The target is the bacterial killer suppression protein HigA.

Target sequence: MYGSKMAGKLQQRLMELKAAICLDDISRRPPPRCHLMTGDRDGQLSVDLKHPYRLYFIPANDPIPKTDDGSLDWCKVTEIEIIEVFDPH

Starting nanobody, numbered sequentially along the chain: QVQLQESGGGLVQAGGSLRLSCAASERLSDKYSVGWFRQAPGREREFLAQIRLSDGRTYYAESVKDRTTISRDNAKNTVYLEMNNLNADDTGIYFCAAREILSFGLGDFEFYWGQGTQVTVSS

The two are predicted to dock like this:
């Protein structure tokens, strides 16, 4: 499926996600650098794996939690759906 | 252990359509999503579409959303990919994958791939 070091980093990142209470617990700073995507991946989030690979996912709560201004409410995201692991370059 | 098997590949004329099937060896619970991917020669695997089994919600890659449909038949434990207006760039090996919805603070995460089915688009 993936190389052994990539599989280990993916497992580590998944364990960190599992330990969170909500999406807001995932650091937006390195090493995870969790952030919202734009453009072709609008609505997706990314966390870094072993450089240069990233894990892409979306919130899975129904409905997707939003703040009053319509932005994603990170504190209320408790479920995610994995889309892919990808090397954006 | 769940096994996934793709079918429906083969030679298709440009401008034509394909319908691929992803059959699971046993019923997948609604904690899974099933996605379709493809890999052209010399390129990395590309996401196409995914369906969440709990509610049937679908997600499509922007590049194919206008000509692609993912659907399911729960009675047959099968997820389908339909794609219209095929061209040579659609040639590649098509894979399905099943992934758990990850709930923060909860246990195991499971992730299964099929073996792949070849699609070749001729002019």

All structures and binding outcomes here are computed predictions, not measurements.

## Tyrosine at 101

The first variant puts tyrosine in place of the nanobody's Ile101, a CDR3 residue that rests against the target's Ala60, Glu79 and Glu81. Is it a poorer binder than the working design, which for now is the starting sequence?

Prediction: Yes, a far poorer binder.

The variant cannot be placed reliably on the target. A long, rigid ring probably does not fit where the compact isoleucine sits.

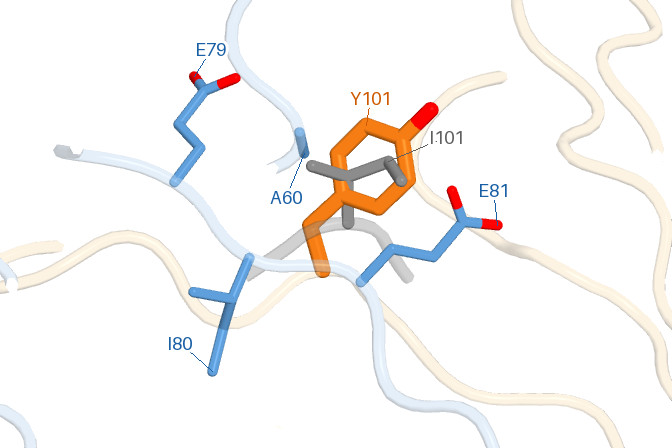
Tyrosine in place of Ile101 near the target's Ala60, Glu79 and Glu81, with the old side chain gray, the new one orange and target residues blue. Only one of the repeated predictions is pictured each time, with dashes for its possible hydrogen bonds; some don't hold up in repeat predictions, and the text doesn't count them.

## Lysine at 33

Ser33, in CDR1, touches and hydrogen-bonds to Glu81 on a target strand. Is the variant with lysine in its place predicted to be the better binder?

Prediction: No, far worse.

No dependable bound arrangement emerges. A positive charge beside a glutamate looks attractive, but the nanobody's Gln50 and Arg52 already engage Glu81, and there may be no room for lysine.

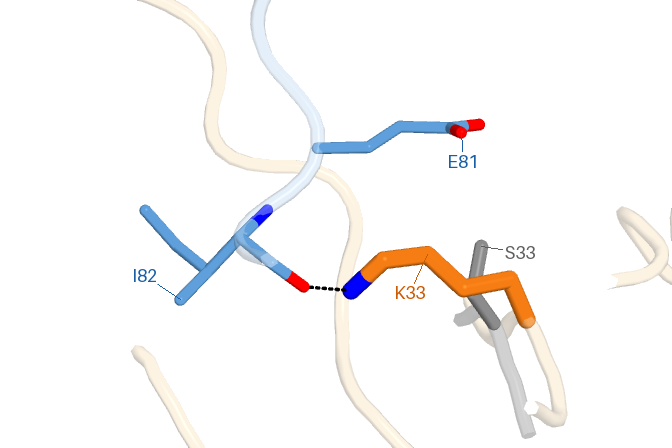
Lysine in place of Ser33, with the target's Glu81 and Ile82.

## Histidine at 104

Phe104, in CDR3, nestles among the target's Leu17, Ala20, Ile21, Cys22, Leu23, Val77, Thr78 and Ile80, and forms a backbone hydrogen bond with Thr78. Does histidine in its place raise binding?

Prediction: It doesn't; it lowers it sharply.

The model finds no convincing complex. Histidine keeps a ring, but its polar nitrogens are likely costly to bury in this largely hydrophobic pocket.

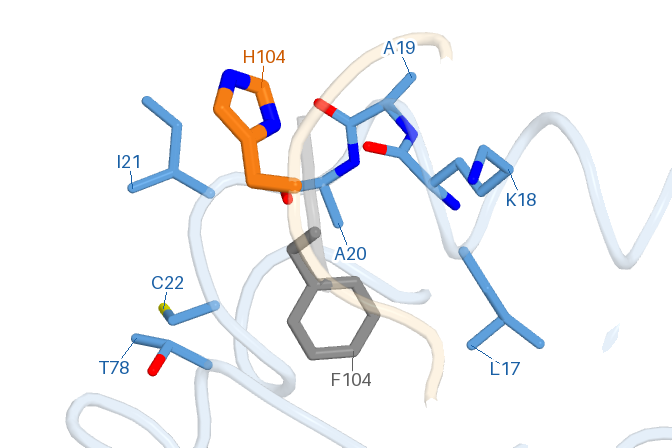
Histidine in place of Phe104, with target residues including Leu17, Ala20, Cys22 and Thr78.

## Glutamate at 111

Phe111, late in CDR3, leans on the target's Met1. Would the variant with glutamate in its place be preferred over the working design?

Prediction: Yes, it binds better, and it becomes the working design.

Glu111 only grazes the target's Leu10. Elsewhere, the nanobody's Phe47 gains a backbone hydrogen bond to Glu84, and its Arg99 settles against Ile82. Removing the ring may let the nanobody sit more snugly on that strand, since the glutamate itself contributes little contact.

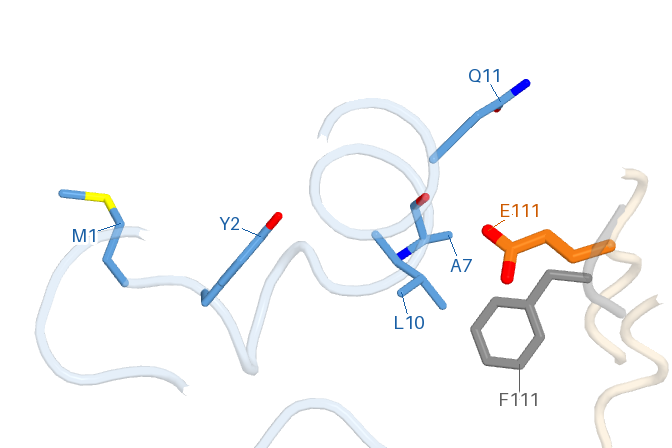
Glutamate in place of Phe111, with target residues including Met1, Tyr2 and Leu10.

## Asparagine at 108

Asp108, in CDR3, just brushes the target's Lys18. With asparagine in its place, is the variant a stronger binder than the working design, or a weaker one?

Prediction: Neither; it binds about equally, so Asp108 stays.

Asn108 has no lasting contact with the target, and the nanobody's Gly107 loses its backbone hydrogen bond to Lys18. Neither that bond nor the negative charge seems to matter much.

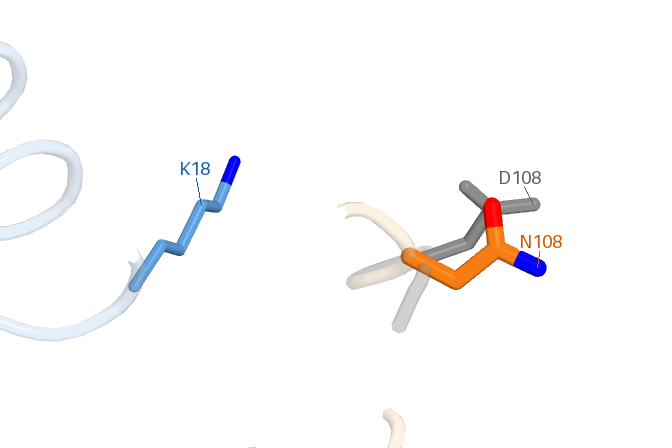
Asparagine in place of Asp108, with the target's Lys18.

## Tryptophan at 108

This variant puts tryptophan in place of the same Asp108, at the fringe of the target's Lys18. Is it a poorer binder than the working design?

Prediction: Yes, a poorer binder.

Tryptophan also only skims Lys18. Gly107's bond is lost again, and so are the nanobody's hydrogen bonds from Phe47 to Glu84 and from Arg99 to the Ile82 backbone. The bulky ring may shift the nanobody off the strand while offering nothing in return.

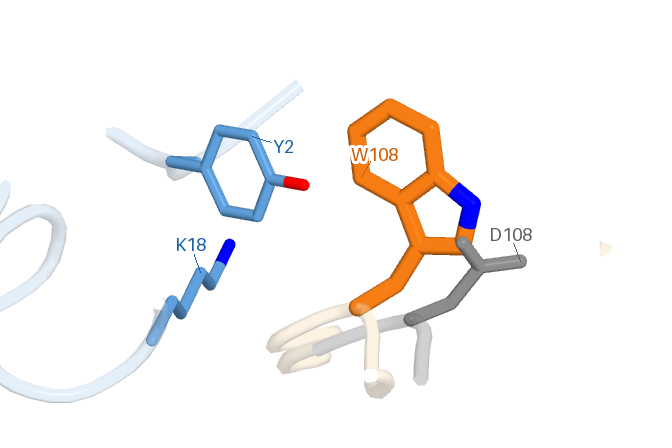
Tryptophan in place of Asp108, with the target's Tyr2 and Lys18.

## Isoleucine at 99

Arg99, early in CDR3, hydrogen-bonds to the backbone of the target's Ile82 and Ile83 and lies against Ile82. Is the variant with isoleucine in its place predicted to bind better?

Prediction: No, far worse.

It has no trustworthy docked position. Although the target residues here are hydrophobic, their backbone is polar, and isoleucine lacks both the reach and the hydrogen-bond donors that probably anchor arginine there.

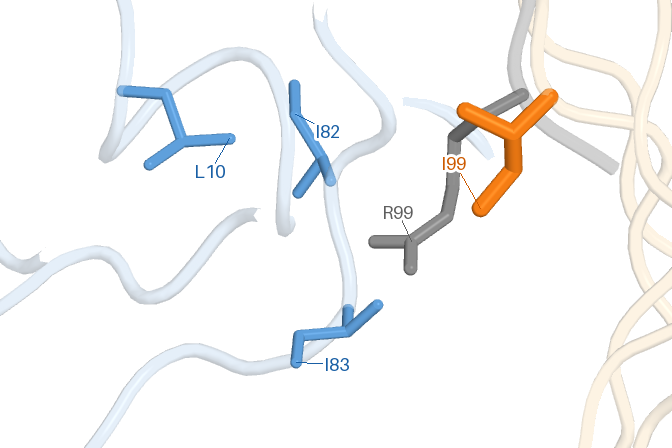
Isoleucine in place of Arg99, with the target's Leu10, Ile82 and Ile83.

## Valine at 104

Next comes valine in place of Phe104, whose ring fills the target pocket lined by Leu17, Leu23 and Ile80. Does this edit raise binding?

Prediction: It doesn't; binding falls a long way.

Valine keeps the backbone bond to Thr78 and touches Ala20, Cys22 and Thr78, but no longer reaches Leu17, Ile21, Leu23, Val77 or Ile80. The nanobody's Leu102 picks up Ile82, which does not compensate. Being hydrophobic appears insufficient if the side chain is too short.

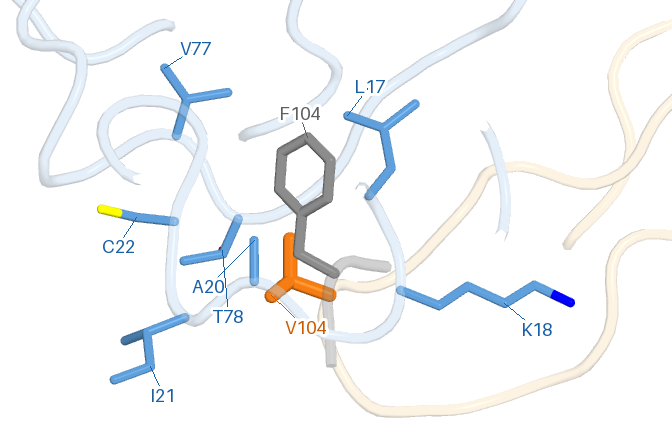
Valine in place of Phe104, with target residues including Leu17, Ala20, Cys22 and Thr78.

## Tyrosine at 109

In the working design, CDR3's Phe109 rests on Leu14 of a target helix. Would the variant with tyrosine in its place be preferred?

Prediction: Yes, it binds better, and the edit joins Glu111 in the working design.

Tyr109 keeps Leu14 and also contacts Lys18 and Ile82, spanning helix and strand. The hydroxyl shows no hydrogen bond to the target, so the benefit probably comes from a better-seated ring.

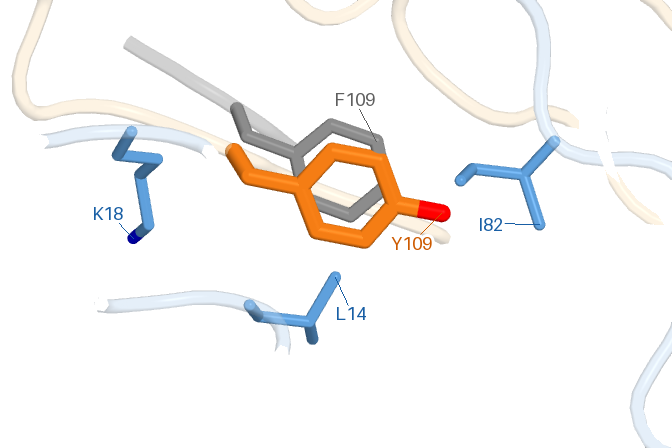
Tyrosine in place of Phe109, with the target's Leu14, Lys18 and Ile82.

## Methionine at 104

Here methionine goes in place of Phe104, in the pocket formed by the target's Leu17, Ala20 to Leu23, Val77, Thr78 and Ile80. Is this a stronger binder than the working design, or a weaker one?

Prediction: A stronger binder, and Met104 is carried forward.

Methionine gives up Ile21 and Val77 but keeps the rest, including the backbone bond to Thr78. The nanobody's Arg52 now lies against Glu81, while its Glu44 lets go of Tyr53 and Phe47 loses its bond to Glu84. These contacts don't clearly explain the gain. Plausibly methionine, longer than valine and less polar than histidine, molds to the pocket more easily than a rigid ring.

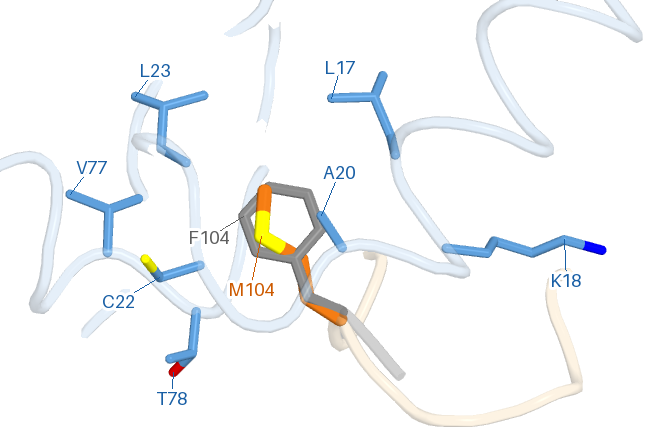
Methionine in place of Phe104, with target residues including Leu17, Cys22, Leu23 and Thr78.

## Isoleucine at 106

Leu106, in CDR3, makes only glancing contact with the target's Lys18. With isoleucine in its place, is the variant a poorer binder?

Prediction: No, an equivalent binder, and Leu106 stays.

Isoleucine meets Lys18 just as lightly. Moving a branch point probably matters little in a side chain so far toward the margin.

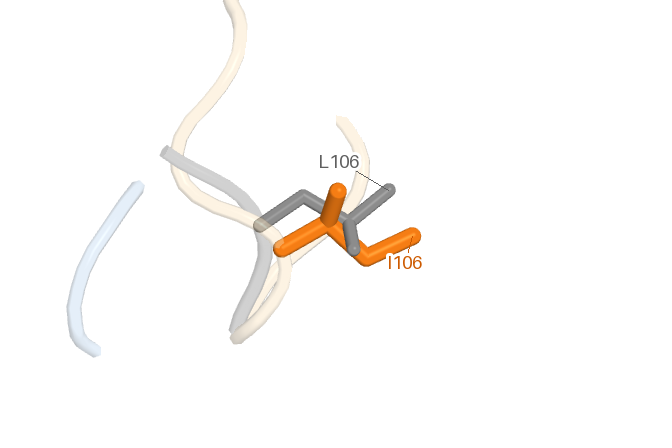
Isoleucine in place of Leu106, with no target residue close enough to draw.

## Tyrosine at 50

Gln50, in CDR2, hydrogen-bonds to the target's Glu81 and to the backbone of Ile82. Is the variant with tyrosine in its place predicted to be the better binder?

Prediction: No, far worse.

The ring presses on Glu81 and Ile83, but both hydrogen bonds disappear. The nanobody's Ser33 loses its packing against Glu81, and its Tyr59 loses Glu81 and Ile83, though Glu44 regains Tyr53. Tyrosine seems to crowd its neighbors while leaving the strand's polar groups unsatisfied.

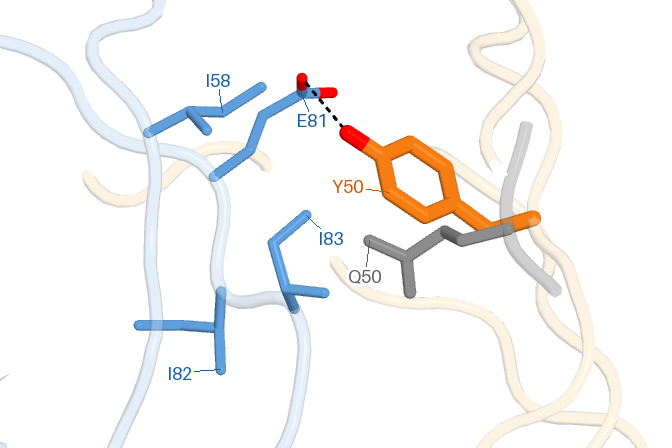
Tyrosine in place of Gln50, with the target's Ile58, Glu81, Ile82 and Ile83.

## Tyrosine at 102

Leu102, in CDR3, tucks against the target's Leu17, Lys18 and Ile80 and pairs with the Ile80 backbone. Does tyrosine in its place raise binding?

Prediction: It doesn't; it lowers it greatly.

Tyrosine keeps those contacts, and adds packing on Leu14 and a hydrogen bond to its backbone. But the nanobody's Arg99 loses its packing on Ile82, and Tyr109 comes off Lys18. The ring likely overfills the space between helix and strand, so a richer set of contacts can still mean a poorer fit.

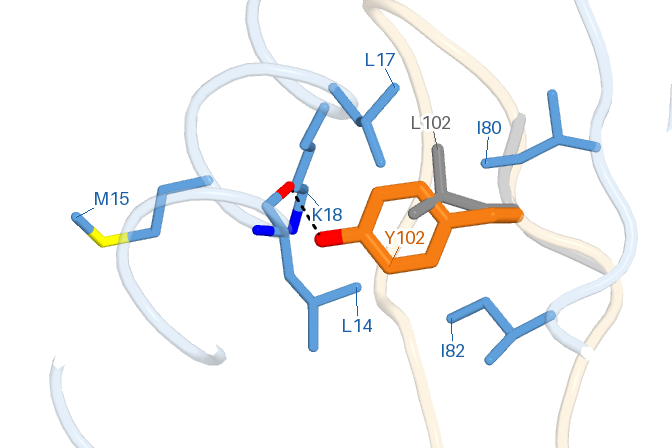
Tyrosine in place of Leu102, with target residues including Leu14, Leu17, Lys18 and Ile80.

## Alanine at 33

This variant has alanine in place of Ser33, which touches and hydrogen-bonds to the target's Glu81. Would it be preferred over the working design?

Prediction: No; neither binds noticeably better, and Ser33 stays.

Alanine still touches Glu81 but cannot bond to it, and the nanobody's Ile101 slips off Ala60. The serine's bond appears dispensable, perhaps because Glu81 has other partners.

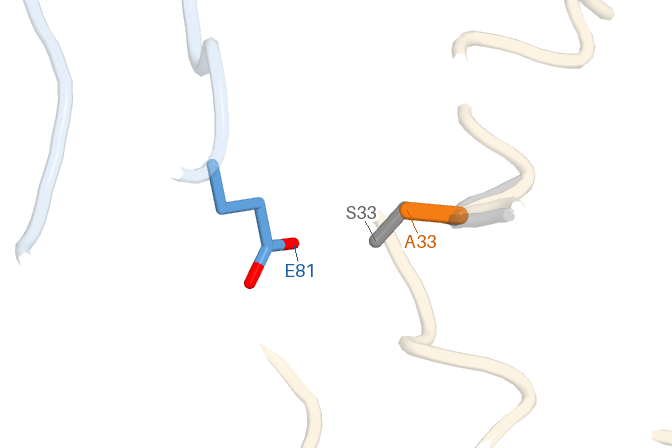
Alanine in place of Ser33, with the target's Glu81.

## Asparagine at 102

Now asparagine goes in place of Leu102, which sits against the target's Leu17, Lys18 and Ile80. Is the variant a stronger binder or a weaker one?

Prediction: A much weaker one.

No credible complex forms in the model. Asparagine is close to leucine in size, but its amide is polar. Taken with the tyrosine result, this suggests the site needs both moderate size and a hydrophobic surface.

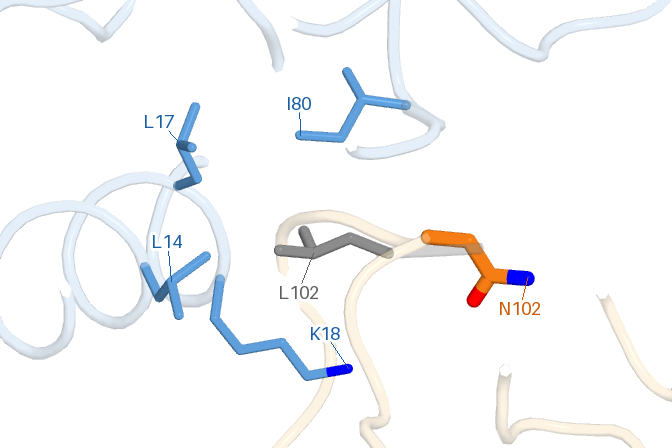
Asparagine in place of Leu102, with the target's Leu14, Leu17, Lys18 and Ile80.

## Glycine at 57

Arg57, in CDR2, forms a salt bridge with the target's Asp62 in the starting design, but in the working design it only grazes Ile64. With glycine in its place, is the variant a poorer binder?

Prediction: No, an equivalent binder, so the working design is unchanged.

Gly57 makes no consistent contact, and the nanobody's Tyr59 comes away from Glu81. The arginine apparently contributes little in this setting.

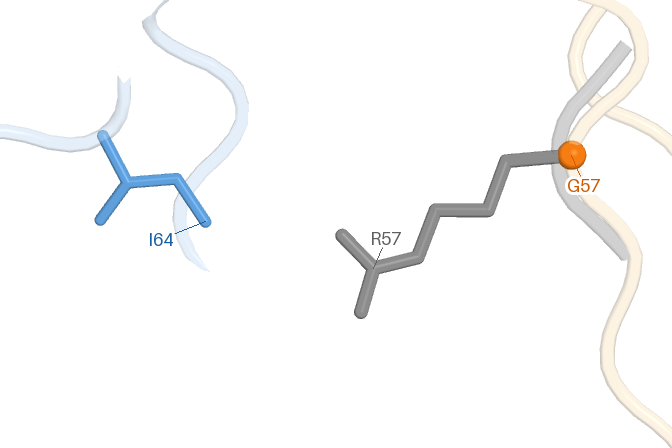
Glycine in place of Arg57, with the target's Ile64.

## Asparagine at 33

This variant puts asparagine in place of Ser33, the small hydrogen-bonding neighbor of the target's Glu81. Is it predicted to be the better binder?

Prediction: No, comparable, and Ser33 stays.

Asparagine keeps a hydrogen bond to Glu81, though neither it nor the nanobody's Tyr59 packs against that residue. With serine, alanine and asparagine all tolerated, lysine's problem is probably its length or charge.

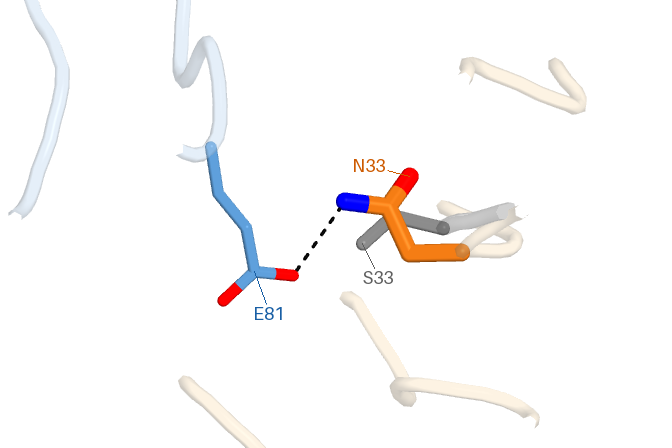
Asparagine in place of Ser33, with the target's Glu81.

## What the target wants

The best design overall has methionine in place of Phe104, tyrosine in place of Phe109 and glutamate in place of Phe111. It is predicted to bind far better than the starting nanobody, with a confidently modelled interface.

Final sequence: QVQLQESGGGLVQAGGSLRLSCAASERLSDKYSVGWFRQAPGREREFLAQIRLSDGRTYYAESVKDRTTISRDNAKNTVYLEMNNLNADDTGIYFCAAREILSMGLGDYEEYWGQGTQVTVSS

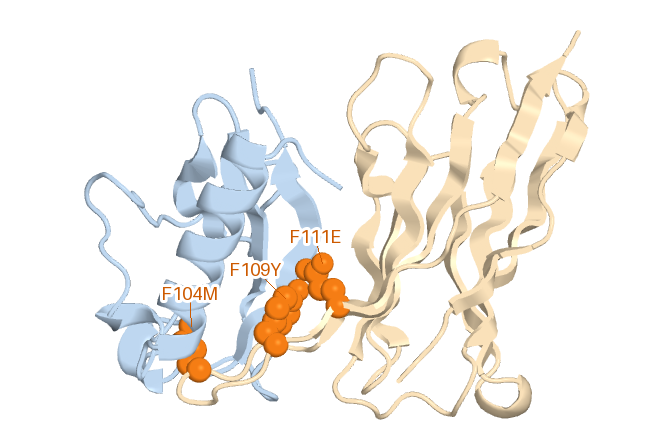
The final complex, with the target pale blue, the nanobody pale orange and the side chains that differ from the start as orange spheres.

The predictions favor a binder that follows the target from Thr78 to Glu84 and fills the hydrophobic space beside the Leu14 to Lys18 helix. CDR3 carries much of this, with backbone bonds from Leu102, Met104 and Gly105. Position 104 needs a long hydrophobic side chain, methionine doing best of those tried. Leucine suits 102, compact isoleucine suits 101, and tyrosine improves on phenylalanine at 109.

Along the strand, the predictions favor keeping the nanobody's Arg99 and Gln50, which hydrogen-bond to the target's backbone, and a small, uncharged residue at 33 beside Glu81. At 111, glutamate is preferred to phenylalanine. Positions 57, 106 and 108 look peripheral and accept glycine, isoleucine and asparagine, respectively.

The edits to avoid, on these predictions, are bulky rings at 50, 101, 102 or 108, polar side chains at 102 or 104, a short one at 104, lysine at 33, and a hydrophobic substitute for Arg99.